The surface this nanobody covered was a stretch of beta strands and neighbouring loops, where leucines lay among polar and positively charged side chains. It belonged to a lipocalin-like domain-containing protein from Pedobacter.

The target sequence: MKFLSMILVICLYFSNTKAQEVNYQSIKGSWEYKSPKGKTKLTYKFDVDNKFTSLTEHKEKELQAEGMYEFDKKDDLDRLKLTLTDKANSNQSQILYHFIKFAGADTLKIQSVNDKQTKWLPERRRNTMIFVRKKEKPKE

The starting nanobody: QLQLVESGGGLVQAGGSLRLSCTASGSTYIMGWFRQGPGKEREFVAYIFVNVFHTYYADSVKGRFTISRDNAKNTLYLQMNSLKSEDTAVYYCAATDQTGDGPPVWGKGTRVTVSS

Predicted starting complex, target first:
Amino acid sequence: MKFLSMILVICLYFSNTKAQEVNYQSIKGSWEYKSPKGKTKLTYKFDVDNKFTSLTEHKEKELQAEGMYEFDKKDDLDRLKLTLTDKANSNQSQILYHFIKFAGADTLKIQSVNDKQTKWLPERRRNTMIFVRKKEKPKE
Amino acid sequence: QLQLVESGGGLVQAGGSLRLSCTASGSTYIMGWFRQGPGKEREFVAYIFVNVFHTYYADSVKGRFTISRDNAKNTLYLQMNSLKSEDTAVYYCAATDQTGDGPPVWGKGTRVTVSS
Repeated sequence: MKFLSMILVICLYFSNTKAQEVNYQSIKGSWEYKSPKGKTKLTYKFDVDNKFTSLTEHKEKELQAEGMYEFDKKDDLDRLKLTLTDKANSNQSQILYHFIKFAGADTLKIQSVNDKQTKWLPERRRNTMIFVRKKEKPKE
Repeated sequence: QLQLVESGGGLVQAGGSLRLSCTASGSTYIMGWFRQGPGKEREFVAYIFVNVFHTYYADSVKGRFTISRDNAKNTLYLQMNSLKSEDTAVYYCAATDQTGDGPPVWGKGTRVTVSS
């Protein structure tokens, strides 16, 4: 019983480090990144119909962005493509590429990458955002 | 250590155009341009939040200047059109790393001179 219980704990520990597949169902919801010193907070929302929104809080400034999200593969790596529209200049849009992976059921790692990049950069605080899934608040 | 290298400054006649470039040595979160004219304080020109498409401009340059970024080259641009003599300044690139936690890092600047 002790030996089997220790094996079960070890298996549960290792299973918590394995990520889900990245797809529209697994990513849906709201995700939050806080910078190490707390000066920057990003909230990403992946919604139905491929709709993406973000809220950026930096010091006392709040910025919203809207657009669409898509996934593809680059040499077997999952890539998140954001097509964002600048509402202040309504005729402009921009495509942003990211490598993305789960680091746990409720944890994502995201690196901003260019279109031609085929590998994750070595993961460091300055180049890898760690997003945690937000719990939805009950409506009043 | 994040480092920034500006280029593209020079002498141009009023009404002309220049494109400034700033290449970052690592990941950035906010990048922008500031300038300091002769006898003036350093002033904001434009900035962009890199991981979202959000730009800001000083009123004095709106409609004439366009900030943009080539994510593949980790390079920030400032397209300056309809240049005026009052745009004469040293233009500085500034950026934060991807955390946004630290103070901005500054480039050495690139000089723009607009002649009549």

Residues are numbered sequentially along each chain, not by an antibody scheme. Every structure and every shift in binding was computed, and none was checked by measurement.

We began with H54Y, and as a result predicted affinity increased. The binder's His54 had rested on target Leu63 and hydrogen-bonded to the backbone of Gln64. Tyrosine kept Leu63 and reached target Lys61, packing against it and taking over a hydrogen bond from binder Tyr47. The longer reach probably helped, and Tyr54 was carried forward.

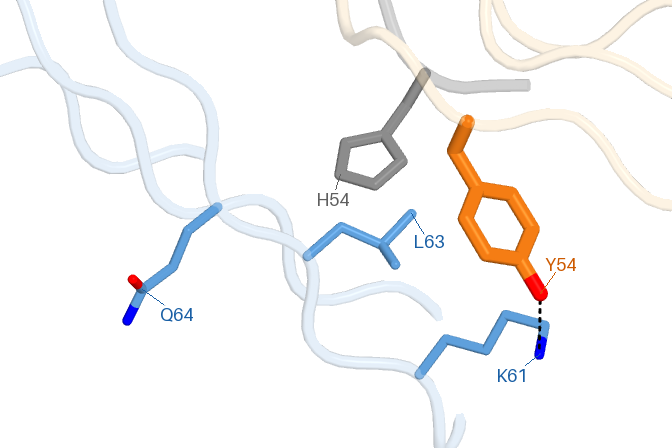
H54Y beside target Lys61, Leu63 and Gln64, with the old side chain gray, the new one orange and target residues blue. Dashes in these pictures mark polar contacts in a single prediction; some don't hold up in repeat predictions, and the text doesn't count them.

Q98S seemed to hurt modelled binding, so glutamine stayed. It had hydrogen-bonded to target Ser112 and leaned on Met129, whereas serine bonded only to the backbone of target Arg126. Those new bonds apparently could not make up for a shorter side chain.

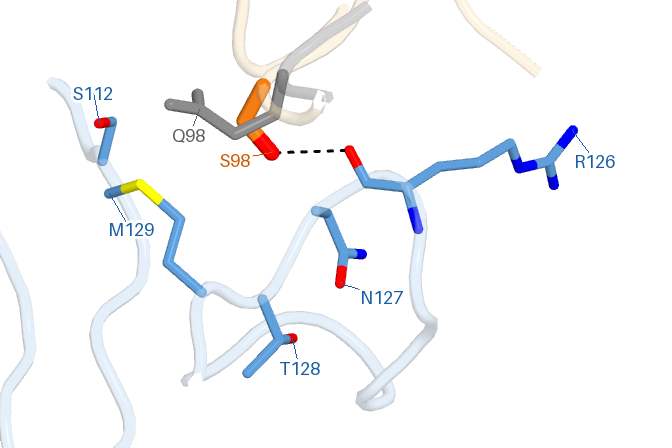
Q98S with target Ser112, Arg126 and Met129.

When the binder underwent Y47D, V52I and D101Y, its complex was predicted to form far less readily. No reliable pose emerged, and no single change could be blamed. One possible cost was binder Asp101, which had hydrogen-bonded to a target loop through Ser35 and the backbone of Lys37 and Lys39.

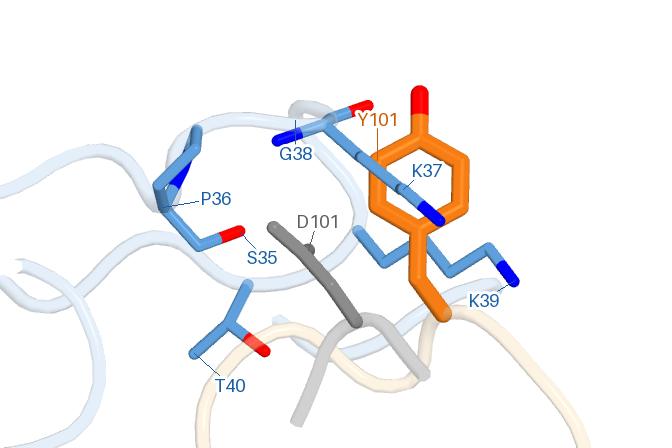
D101Y laid onto the earlier design's pose, beside target Ser35 through Thr40.

As a result of F49N, Y54W and D101E, computed affinity fell sharply, again without a dependable structure. Binder Phe49 had covered target Thr56, His58, Lys61 and Leu63, which a small, polar asparagine would struggle to do, but the other changes could also have mattered.

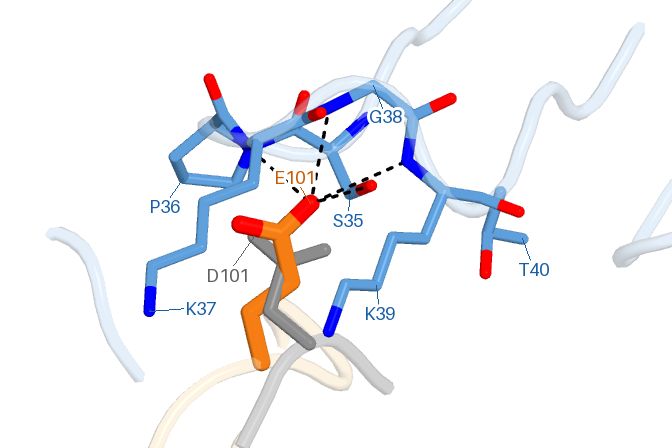
D101E near target Ser35, Lys37 and Lys39.

V52I alone appeared to weaken predicted binding. Binder Val52 had touched target Leu63 and Ala65; isoleucine kept only Ala65. Nearby, binder Phe49 lost target His58, and binder Tyr54 lost its hydrogen bond to Lys61, suggesting that the extra carbon nudged its neighbours out of place.

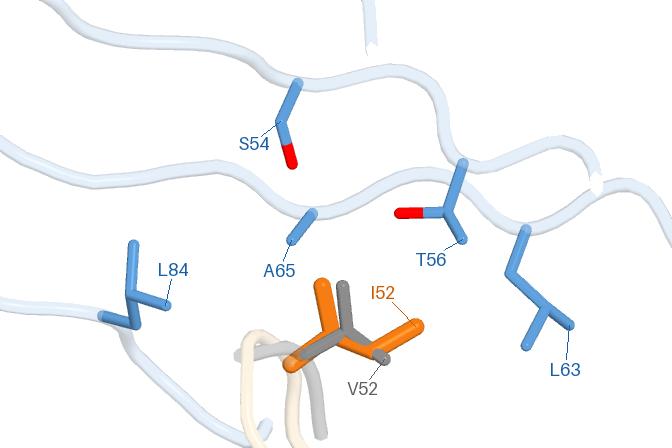
V52I among target Leu63, Ala65 and Leu84.

With Y54L, the complex was expected to form less readily. Leucine lacked the hydroxyl for a hydrogen bond to target Lys61, though the pose was too uncertain to establish that as the cause. The best design so far still carried H54Y alone.

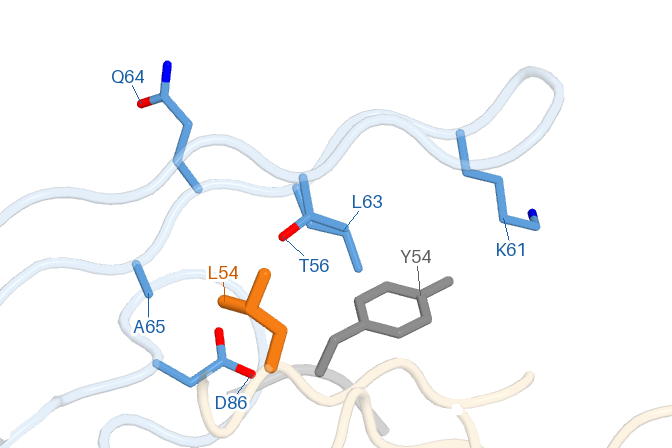
Y54L beside target Lys61, Leu63 and Gln64.

Following Y29R, N51P and G100A, predicted affinity rose, and all three were kept. Binder Arg29 lay against target Leu42, whereas tyrosine had covered Thr40, Thr56 and His58. Pro51 settled on target Leu96, which asparagine had only grazed, and Ala100, like glycine, hardly met the target. Some contacts elsewhere disappeared, so the structure offered no clear explanation.

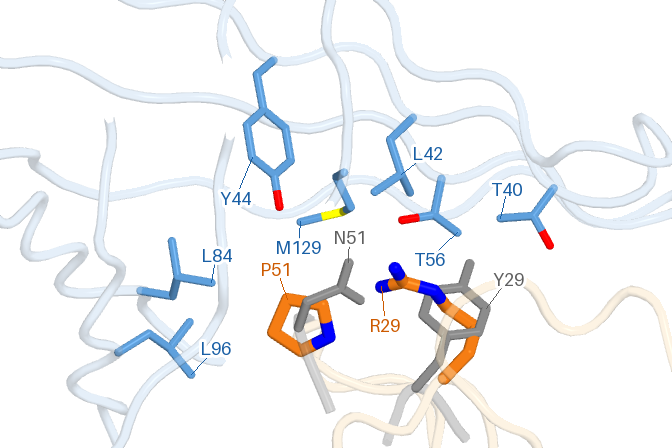
Y29R and N51P with target Thr40, Leu42, Thr56 and Leu96.

Q98I seemed to help computed binding and joined the best design so far. The glutamine had by then been lying against target Arg126 and Asn127, with a hydrogen bond to the backbone of Arg125. Isoleucine gave up that bond but extended the packing to Thr128 and Met129. Taken with the serine result, this suggested that nonpolar bulk mattered more here than hydrogen bonding.

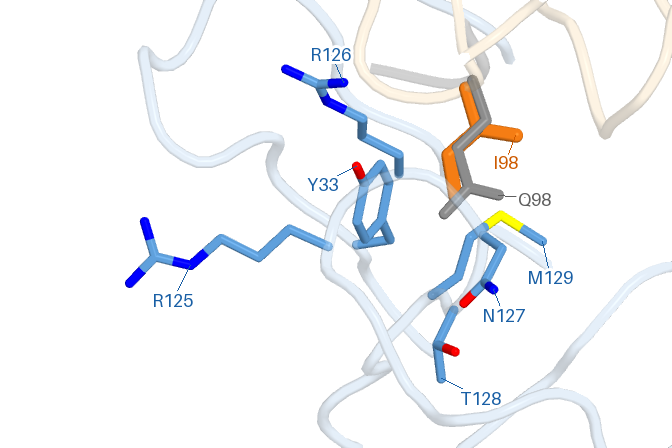
Q98I alongside target Arg125 through Met129.

When the binder underwent A100T, its complex was predicted to form much less readily. Alanine had only brushed target Lys39, Thr40 and His58, yet the threonine design could not be placed reliably. Perhaps a branched side chain crowded the site or distorted the binder's loop.

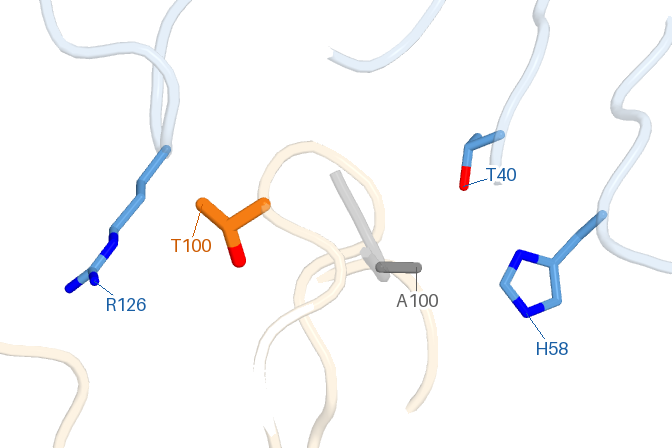
A100T laid onto the earlier design's pose, near target Thr40, His58 and Arg126.

As a result of R29L, F53Y and A100G, modelled affinity dropped steeply. Binder Phe53 had contacted target Leu84, Asp86 and Gln94, while tyrosine retained only Gln94. Leu29 exchanged target Leu42 for Thr40 and His58, and Gly100 stayed marginal. The added hydroxyl may have fitted poorly, but it was never tested alone.

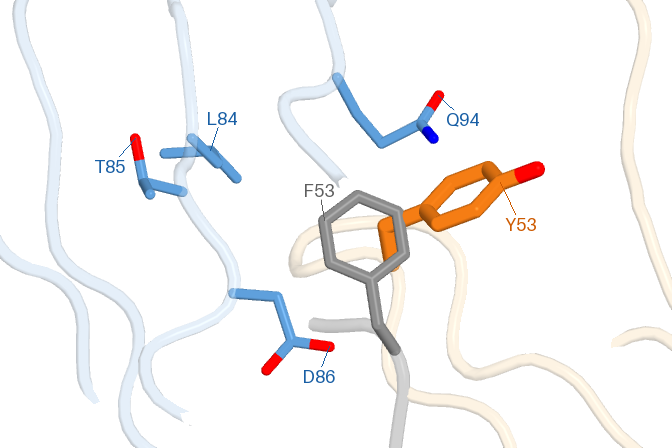
F53Y with target Leu84, Thr85, Asp86 and Gln94.

P51N appeared to strengthen predicted binding, so the starting asparagine returned and stayed. Proline had by then shifted onto target Leu84; asparagine met Leu96 instead. The backbone of binder Val52 gained a hydrogen bond to target Gln94, and binder Phe53 added target Gln92 and Ser93. Freed from proline's rigid ring, the loop probably settled more closely. A member of a successful trio, then, need not have been helping.

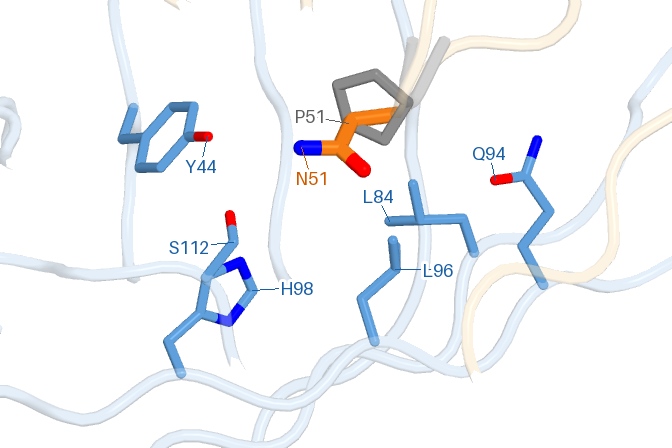
P51N among target Leu84, Gln94 and Leu96.

With R29F, F49Y and A100G, the complex was expected to form about as readily, and the changes were not kept. Binder Phe29 spread beyond target Leu42 to Thr40, Thr56 and His58, while Tyr49 and the Gly100 backbone hydrogen-bonded to that histidine. Contacts lost by binder Ile30, Asn51 and Val52 may have cancelled those gains.

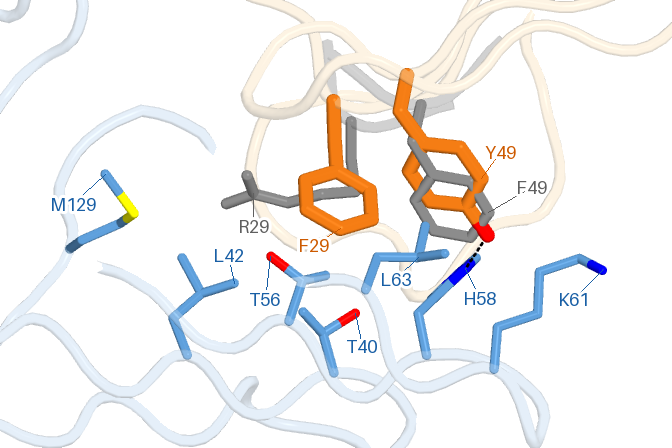
F49Y and R29F with target Leu42, Thr56, His58 and Leu63.

After F53L, computed affinity decreased. The binder's phenylalanine had spanned target Leu84 through Asp86 and Gln92 through Gln94. Leucine reached only Thr85, Asp86 and Gln94, and binder Val52 lost its backbone hydrogen bond. This patch seemed to need the breadth of a ring as well as hydrophobicity.

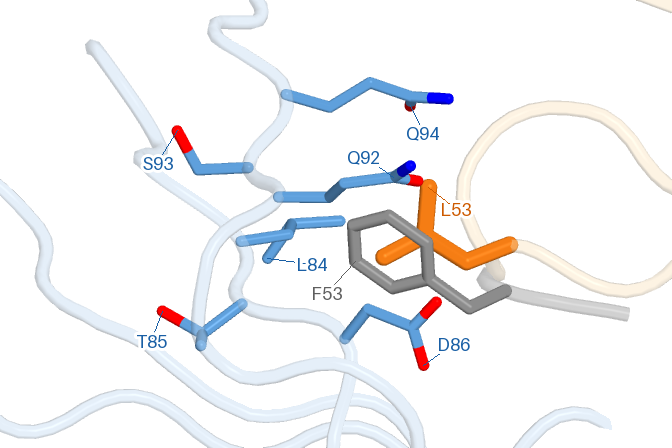
F53L beside target Leu84 through Asp86 and Gln92 through Gln94.

F53N, D97E and A100D together seemed to hurt predicted binding badly, leaving no trustworthy pose. They removed that same ring, lengthened the acid beside target Arg126 and put a charge in place of a small alanine. Any of these could have contributed.

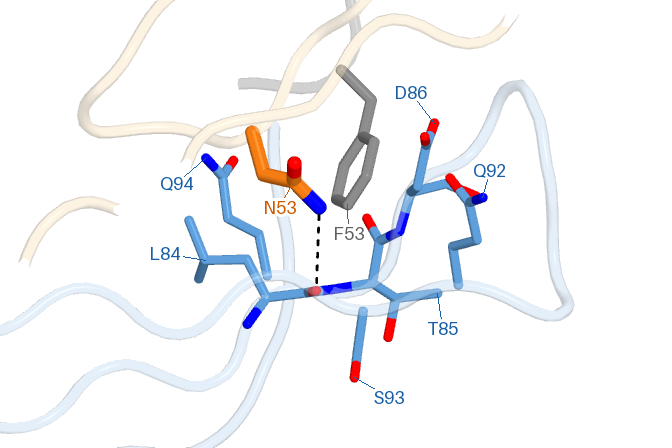
F53N near target Leu84, Asp86, Gln92 and Gln94.

When the binder underwent F53L, I98Y and A100W, its complex was predicted to form far less readily, and its placement was unresolved. F53L alone had cost less, so the bulky newcomers probably added to the damage, whether along target Arg126 through Met129 or near Thr40.

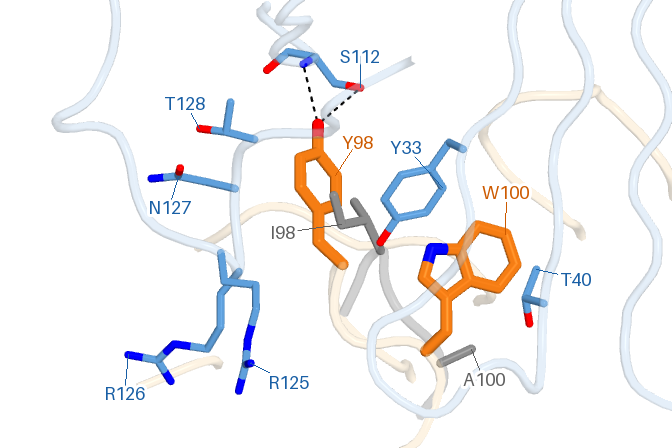
I98Y and A100W with target Thr40 and Arg125 through Thr128.

As a result of I30S, V52N and Y54W, expected affinity fell a long way. Binder Ile30 had rested on target His58, Val52 on Leu63 and Ala65, and Tyr54 on Lys61 and Leu63. Polar replacements and a larger ring plausibly spoiled this packing, though no credible pose showed how.

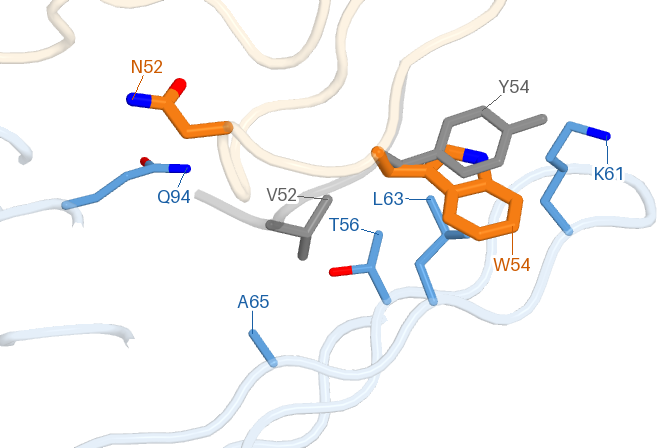
Y54W and V52N laid onto the earlier design's pose, near target Lys61, Leu63 and Ala65.

Y54D seemed to matter little for modelled binding, and tyrosine stayed. Aspartate held target Leu63 but lost Lys61, which binder Tyr47 and Tyr56 then engaged. That compensation, perhaps with a negative charge near the lysine, might explain why aspartate was tolerated where leucine had not been.

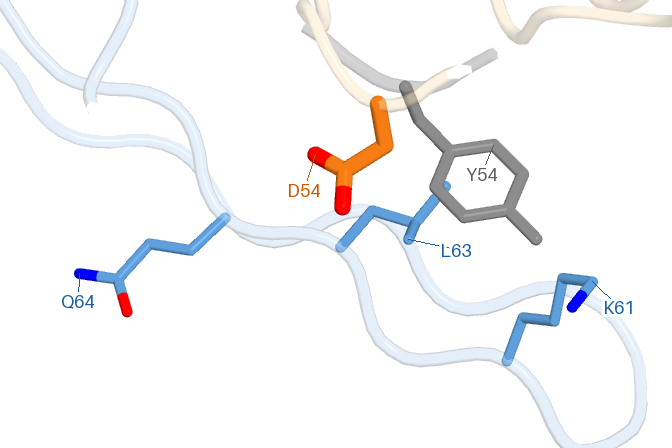
Y54D beside target Lys61, Leu63 and Gln64.

With D97E, the complex was predicted to form less readily, so aspartate remained. Both acids lay against target Arg126, and the contacts did not explain the difference.

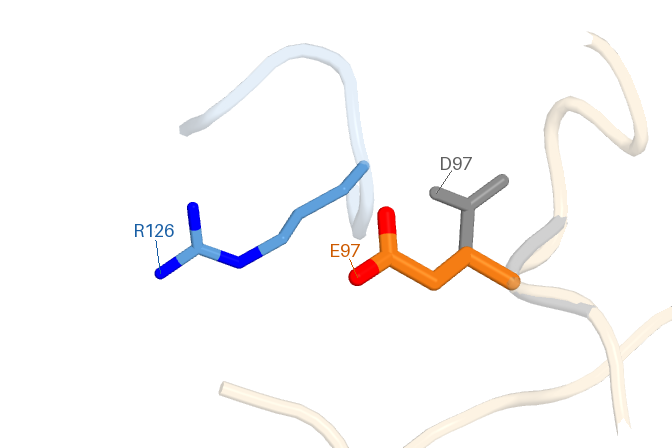
D97E next to target Arg126.

The best design overall carried Y29R, H54Y, Q98I and G100A. Its predicted binding was far better than that of the start, and its interface was modelled with confidence.

Its sequence: QLQLVESGGGLVQAGGSLRLSCTASGSTRIMGWFRQGPGKEREFVAYIFVNVFYTYYADSVKGRFTISRDNAKNTLYLQMNSLKSEDTAVYYCAATDITADGPPVWGKGTRVTVSS

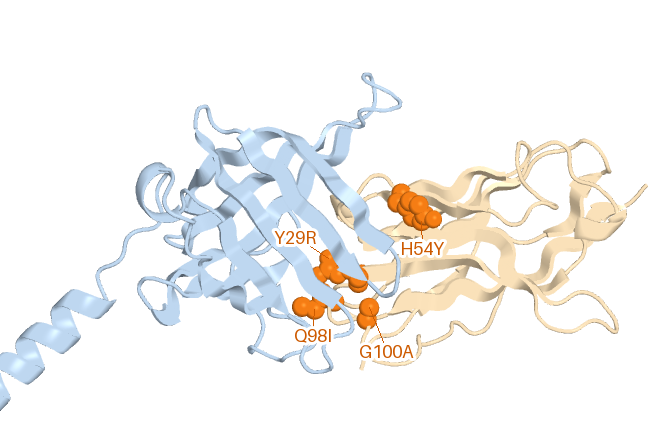
The whole final complex, with the target pale blue, the binder pale orange and side chains that differ from the start as orange spheres.

So what did this target want? The predictions favored phenylalanine at binder position 53, across the target patch around Leu84 and Gln94, and isoleucine at 98, along target Arg126 through Met129. On the strand surface around target His58, Lys61 and Leu63, they favored a binder presenting Ile30, Phe49, a compact Val52 and Tyr54, with aspartate an acceptable alternative at 54. Binder Asp101 hydrogen-bonded to the target loop from Ser35 to Lys39, and Arg29 met target Leu42, although positions 29, 30, 49 and 101 were never varied alone.

The predictions also favored asparagine over proline at binder position 51 and a very small residue at 100. They argued against shrinking the side chains at 53 or 98, putting leucine at 54, or adding even a little bulk at 52, 97 or 100.